Substitutions in a minibinder against a YCII-related domain

The starting design is an 85-residue helical minibinder, modelled against a YCII-related domain-containing protein from Actinomycetes.

Target: MKYLLLAYTSANTWTEEDVSAEEVQRICDFYAQFEKELTESGEWVGSEGLADPSHTRTVRKVGGAPVATDGPYVEAKETLVSFSIVDVASYDRAVEIAARVVDFTGETIEVRPVMQVDFGGDD

Starting design: SYVQYVPLRVVKPARKKPLKEMLEKLKKVLDTLLNAGHIEPLRMFARIAAQEIPPEDFDKLIEFVENPTVKKVLKEAKAEYEASQ

Backbone model:
């Protein structure tokens, strides 16, 4: 079953810490090993990092027509910075995977099941 | 691909720095990633830098870096960004 892992960082964390080149390397080493292990176990689907929130545009219906405005739909202290998809045997396994990342980064991860829709499958 | 926002925090720090300090930091990060064999992270940093740094300062970064592979990655990121405008 697939699970979406949504990573959030706080505005304070975003703005307060300088990240050394050595710390960047340690983080890259962690994720390289993490993805390798999950790929080998067949649990890795993929992930993407997101651009700075200032590049966000919101599209919504206003007066019966779609309108695009700059910025996010909801202003919040927590900012979505990346998403991942894992394919695992249980929700508990998805939470365990997320916990490894939280333990390393200190960022918050929301874990949500991806709705499985089988258009014309044999089920 | 990464599940954290580390590249952006390096490229866009909370406190504005003198240009030379920023170029030195970015050069060190990019060289470190290349030397460690983190090619996709290197490319991601370059893309984020091209998006977030003023074009004139990004050109100075290309000139400031010494490694030909890093220069090539930065130039590719610039070209990708310009094509997307």
């Amino acid at each position: 079953m697939k699970y979406l892992l949504l990573a959030y960082t706080s505005a304070n964390t975003w703005t307060e810490e300088d990240v050394s080149a050595e710390e960047v390397q340690r983080i890259c080493d962690f994720y390289a090993q993490f993805e390798k292990e999950l790929t080998e176990s067949g649990e890795w689907v993929g992930s993407e990092g997101l651009a700075d929130p200032s590049h966000t545009r919101t599209v919504r219906k206003v007066g019966g027509a779609p309108v695009a405005t700059d910025g996010p739909y909801v202003e919040a202290k927590e900012t979505l910075v990346s998403f991942s998809i894992v394919d695992v045997a249980s929700y508990d396994r998805a939470v365990e995977i997320a916990a490894r990342v939280v333990d390393f980064t200190g960022e918050t991860i929301e874990v949500r099941p991806v709705m499985q829709v089988d258009f014309g499958g044999d089920d | 691909s990464y599940v954290q926002y580390v590249p952006l925090r390096v490229v866009k720090p909370a406190r504005k720095k003198p240009l030379k300090e920023m170029l030195e930091k970015l050069k060190k990060v990019l060289d470190t990633l290349l030397n460690a064999g983190h090619i996709e992270p290197l490319r991601m940093f370059a893309r984020i830098a091209a998006q977030e740094i003023p074009p004139e300062d990004f050109d100075k970064l290309i000139e400031f870096v010494e490694n030909p592979t890093v220069k090539k990655v930065l130039k590719e990121a610039k070209a990708e960004y310009e094509a997307s405008q």

The binder's first helix lies across the target's W14, V19, I27, Y31 and V81, with salt bridges to E17 and D52. Its second helix and the residues beyond cover the target helix from A21 to D29. All structures and binding effects here are computed estimates that only experiments could confirm.

1. If R9H and V10L were made, binding would probably be unchanged. H9 trades the salt bridge with target E17 for a hydrogen bond to the backbone of target W14, while L10 reaches target V24 as well as V19. Neither is kept.

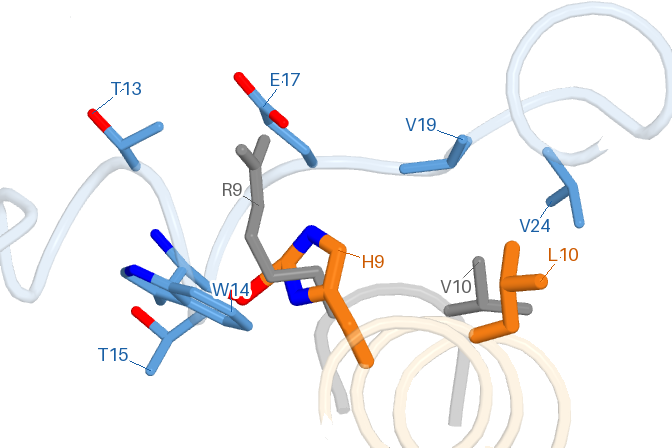
R9H and V10L near target W14, E17, V19 and V24, with old side chains gray, new ones orange and target residues blue. Dashes in these pictures mark polar contacts in a single prediction; the text counts only contacts that most of the models share.

2. The L8I, P13Y, K17L variant is predicted to bind more strongly than the starting design. Y13 packs against target E16, E17 and D18, where proline made no steady contact, and I8 shifts from target D52 to A51. L17 gives up a salt bridge to target D18. The tyrosine's added surface may outweigh that loss, though no substitution is tested alone. All three are carried forward.

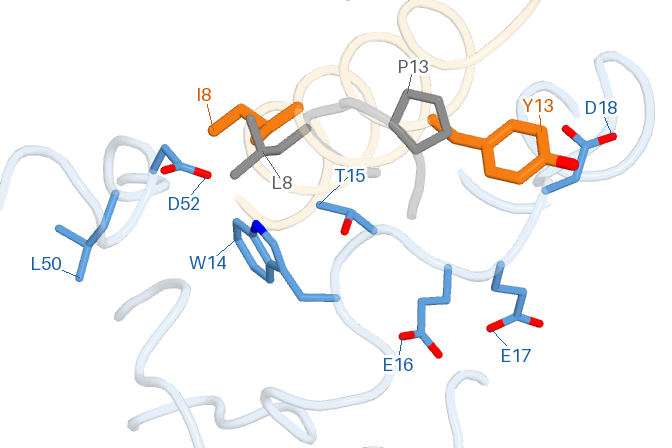
L8I and P13Y beside target W14 to D18, L50 and D52.

3. The predicted effect of R9E and P41F is favorable, and both stay. The contacts hardly explain it: E9 loses the salt bridge to target E17 and sits near the like-charged D52, while F41 touches target C28 just as proline did. New hydrogen bonds from binder S1 to target E35 and S47 may contribute.

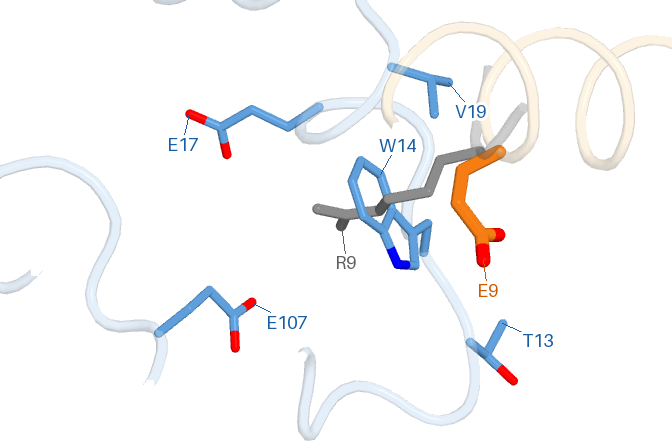
R9E with target T13, W14, E17, V19 and E107.

4. Adding Q4Y and P7F would probably improve binding. Y4 exchanges glutamine's hydrogen bonds for packing on target G49 and L50. F7 covers target V24 and C28, a nonpolar patch that suits a phenyl ring and that proline did not engage. Binder Y2 and Y5 also gain hydrogen bonds to target E107 and T9, respectively. This candidate becomes the best design so far.

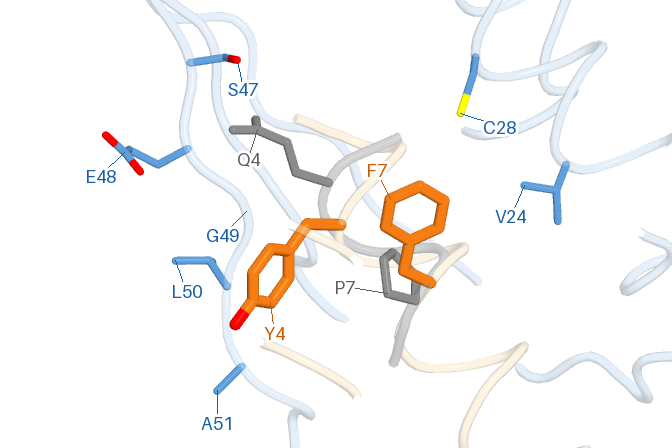
Q4Y and P7F with target V24, C28 and S47 to A51.

5. With I8W, E9F and V29I, we expect weaker binding than the best design so far. F9 spreads onto target T15 and V19, but W8 loses target A51, and I29 adds nothing new. The hydrogen bonds to target E107 and T9 go, perhaps because the bulky rings unsettle the first helix. All three are dropped.

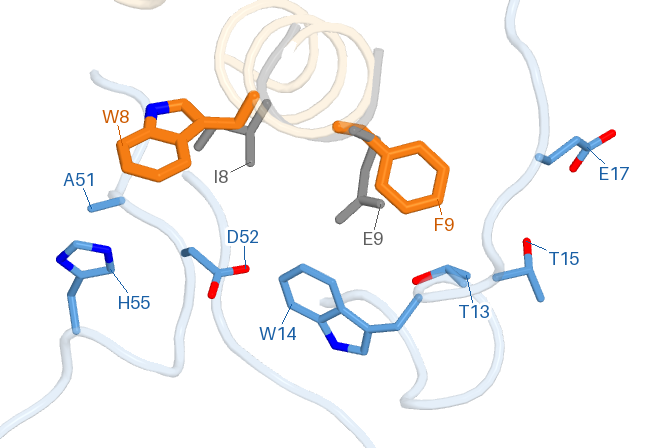
I8W and E9F near target W14, T15, A51 and D52.

6. The modelled effect of S1D and Y5I is strongly detrimental, so neither stays. D1 puts a carboxylate near target E35, where repulsion is plausible. I5 still touches target W14 and V81, but loses both the packing and the hydrogen bond that tyrosine made with T9.

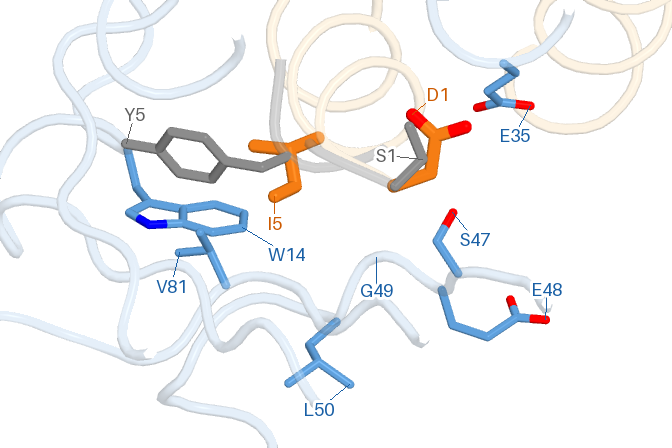
S1D and Y5I near target W14, E35, S47 and V81.

7. If F7M and V10I were made, binding would probably suffer. M7 only grazes target C28 and leaves V24, suggesting that a flexible chain covers this patch less well than a ring. I10 picks up target V24, apparently without compensating. The pair is set aside.

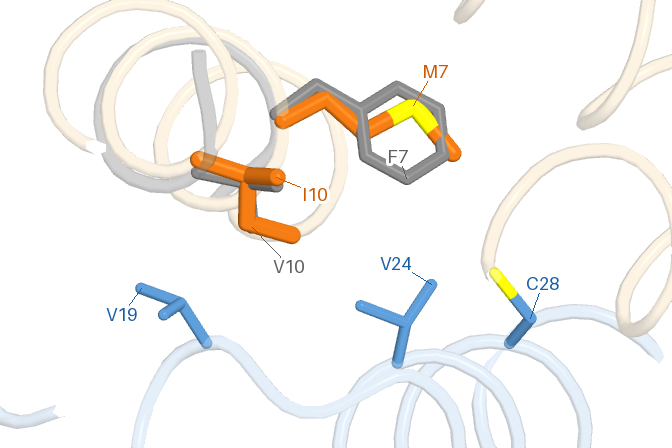
F7M and V10I against target V19, V24 and C28.

8. The Y2S, Y13I, A36H variant is expected to bind more weakly, and is not kept. S2 hydrogen-bonds to target S82 and E107 but lacks tyrosine's packing on Y31 and T105. That lost surface is the likeliest cause, since I13 keeps the same partners and H36 adds a hydrogen bond to target Q25.

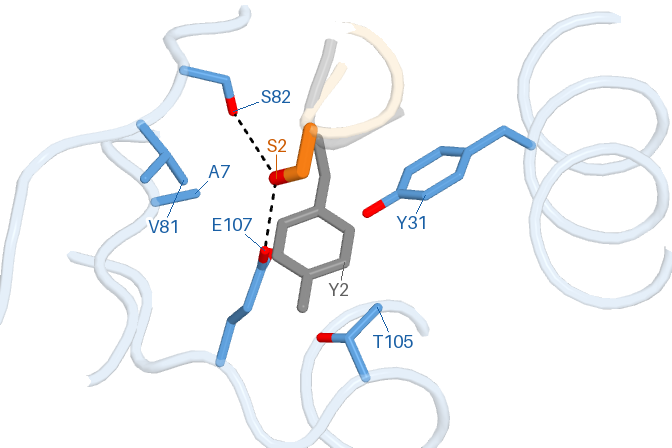
Y2S among target Y31, S82, T105 and E107.

9. L33W with H38D has a large unfavorable effect on predicted binding. W33 extends from target C28 to V24 and Q25, but D38 loses histidine's packing on C28 and its hydrogen bond to target D29. An acid is probably a poor neighbor for that aspartate, though the tryptophan's bulk could also matter. Both are discarded.

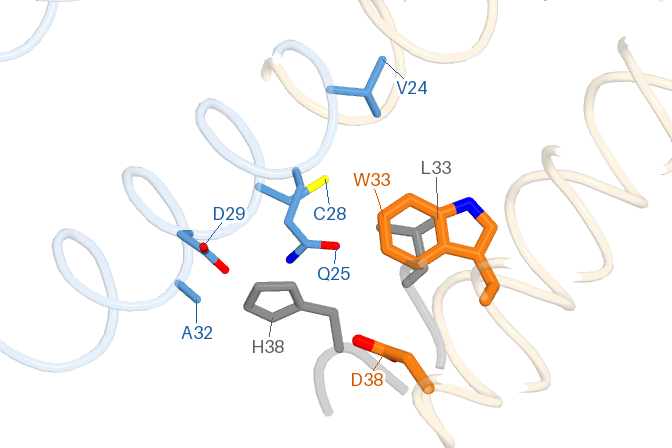
L33W and H38D along target V24, Q25, C28, D29 and A32.

10. Making S1T, F7H and E9M would probably compromise binding severely. The binder shifts its pose: T1 leaves target S47 and E48 for Y31 and S82, H7 moves from V24 and C28 to A51 and D52, and M9 lands on V19 and V24. With so much rearranged, the cause cannot be isolated, and none is retained.

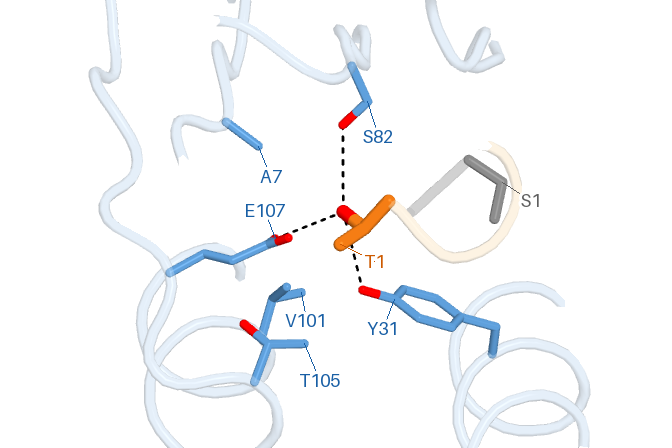
S1T near target Y31, S82, T105 and E107, with the old binder laid onto the new pose.

11. The Y4F, K28M variant is predicted to bind on par with the best design so far, which stays in place. F4 packs on target G49 and L50 as tyrosine does, and M28 keeps target A21 while losing the salt bridge to E22. Both the hydroxyl and the charge pair appear dispensable.

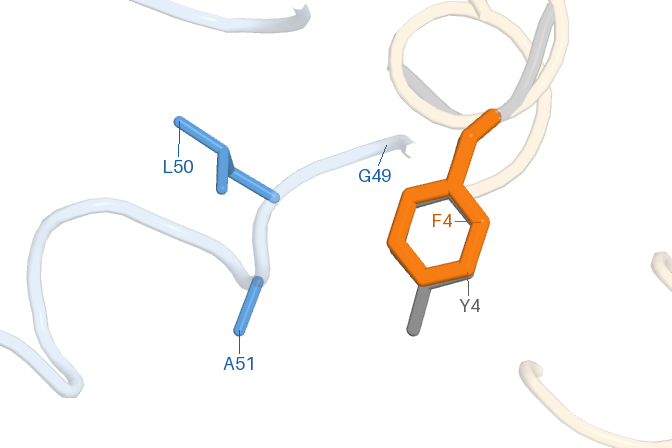
Y4F over target G49, L50 and A51.

12. The computed effect of V29M and T32N is sharply detrimental, and both are dropped. M29 adds target V24 to its contact with A21, but N32 barely reaches target A21 and Q25. Threonine's branched, partly nonpolar side chain may fit better there, although these modest local changes do not fully explain so large a loss.

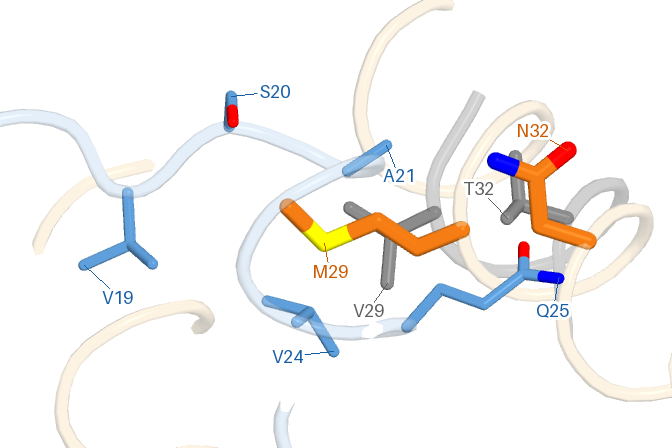
V29M and T32N facing target A21, V24 and Q25.

13. If I8R, E9R and H38Y were made, binding would probably weaken. Despite the acidic surroundings, neither arginine forms a salt bridge: R8 loses target A51, and R9 leaves W14 and only brushes E17. Y38 keeps the hydrogen bond to target D29 and adds A32, so the arginines seem the likelier cost. None is carried forward.

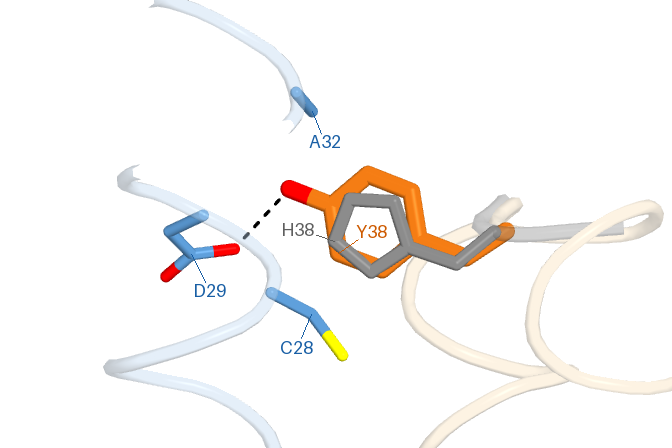
H38Y beside target C28, D29 and A32.

14. The F7Y, V10Y, K12R variant is expected to bind far more weakly, and is set aside. Its direct contacts give little explanation, as Y7 keeps target V24 and C28, Y10 adds V24, and R12 keeps the D52 salt bridge. Binder S1 and Y2 lose hydrogen bonds to target S47, S82 and E107, so crowding around V24 may displace the helix.

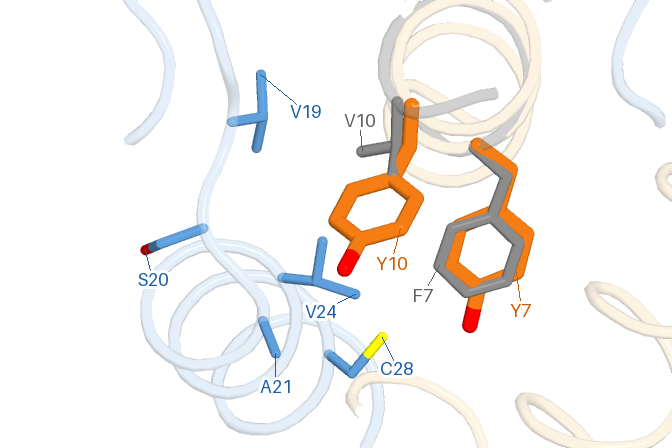
F7Y and V10Y around target V19, V24 and C28.

15. The predicted effect of V3I, F7L and L33D is markedly unfavorable. I3 moves from target Y31 to I27 and C28, L7 scarcely meets target V24, and D33 loses leucine's contact with C28. Thinning the cover on this nonpolar patch while placing a charge nearby is a plausible cause. All three are discarded.

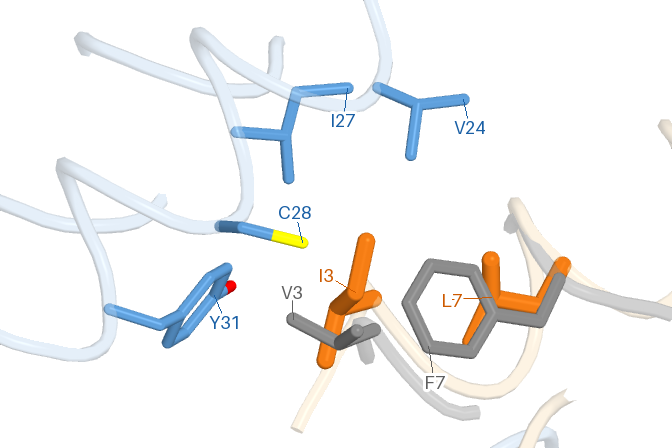
V3I and F7L against target V24, I27, C28 and Y31.

16. Making Y4E, E9R and F41P would probably reduce binding. E4 loses target L50 and approaches the like-charged E48, P41 loses target A32, and R9 touches W14 without regaining its salt bridge. Because the last two reverse an earlier favorable pair, the glutamate cannot take all the blame. None is kept.

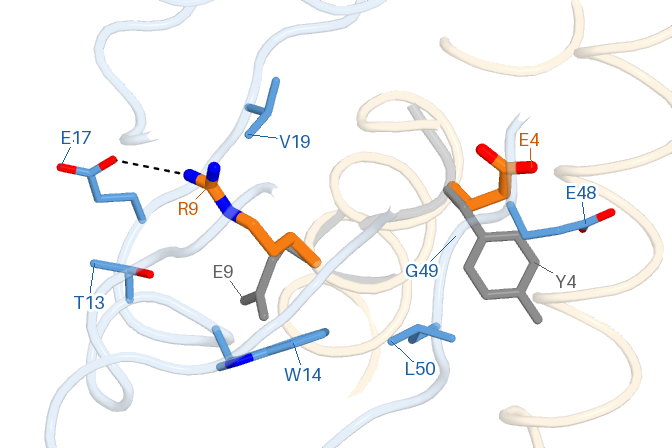
Y4E and E9R near target W14, E17 and E48 to L50.

The best design overall is candidate 4, carrying Q4Y, P7F, L8I, R9E, P13Y, K17L and P41F. Its modelled interface is confident, and it is predicted to bind far better than the starting design.

Final design: SYVYYVFIEVVKYARKLPLKEMLEKLKKVLDTLLNAGHIEFLRMFARIAAQEIPPEDFDKLIEFVENPTVKKVLKEAKAEYEASQ

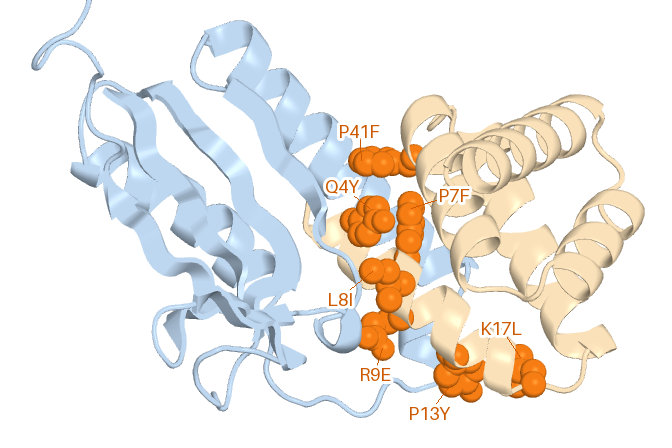
The final complex, with the target pale blue, the binder pale orange and side chains that differ from the start as orange spheres.

The predictions favor an aromatic-rich first helix, though grouped substitutions leave each position's share uncertain. They prefer binder F7 on target V24 and C28, tyrosine or phenylalanine at 4 over target G49 and L50, and Y13 along target W14 to V19. Binder Y2 and Y5 combine ring packing with hydrogen bonds to target E107 and T9, bonds often lost in candidates that fare worse. Around these, the models favor serine at 1 against the target strand at S47 and E48, isoleucine at 8 on target A51, and threonine at 32 on target A21 and Q25. Binder L33, H38 and F41 complete the cover of target C28, with H38 also hydrogen-bonding to D29.

The predictions argue against acids at binder positions 1, 4, 33 and 38, replacements for F7, and bulky residues at 8. Adding positive charge simply because the target is acidic earns no support, and the favored design even has glutamate at 9. Close nonpolar packing that preserves the first helix's hydrogen bonds appears to matter more here than salt bridges.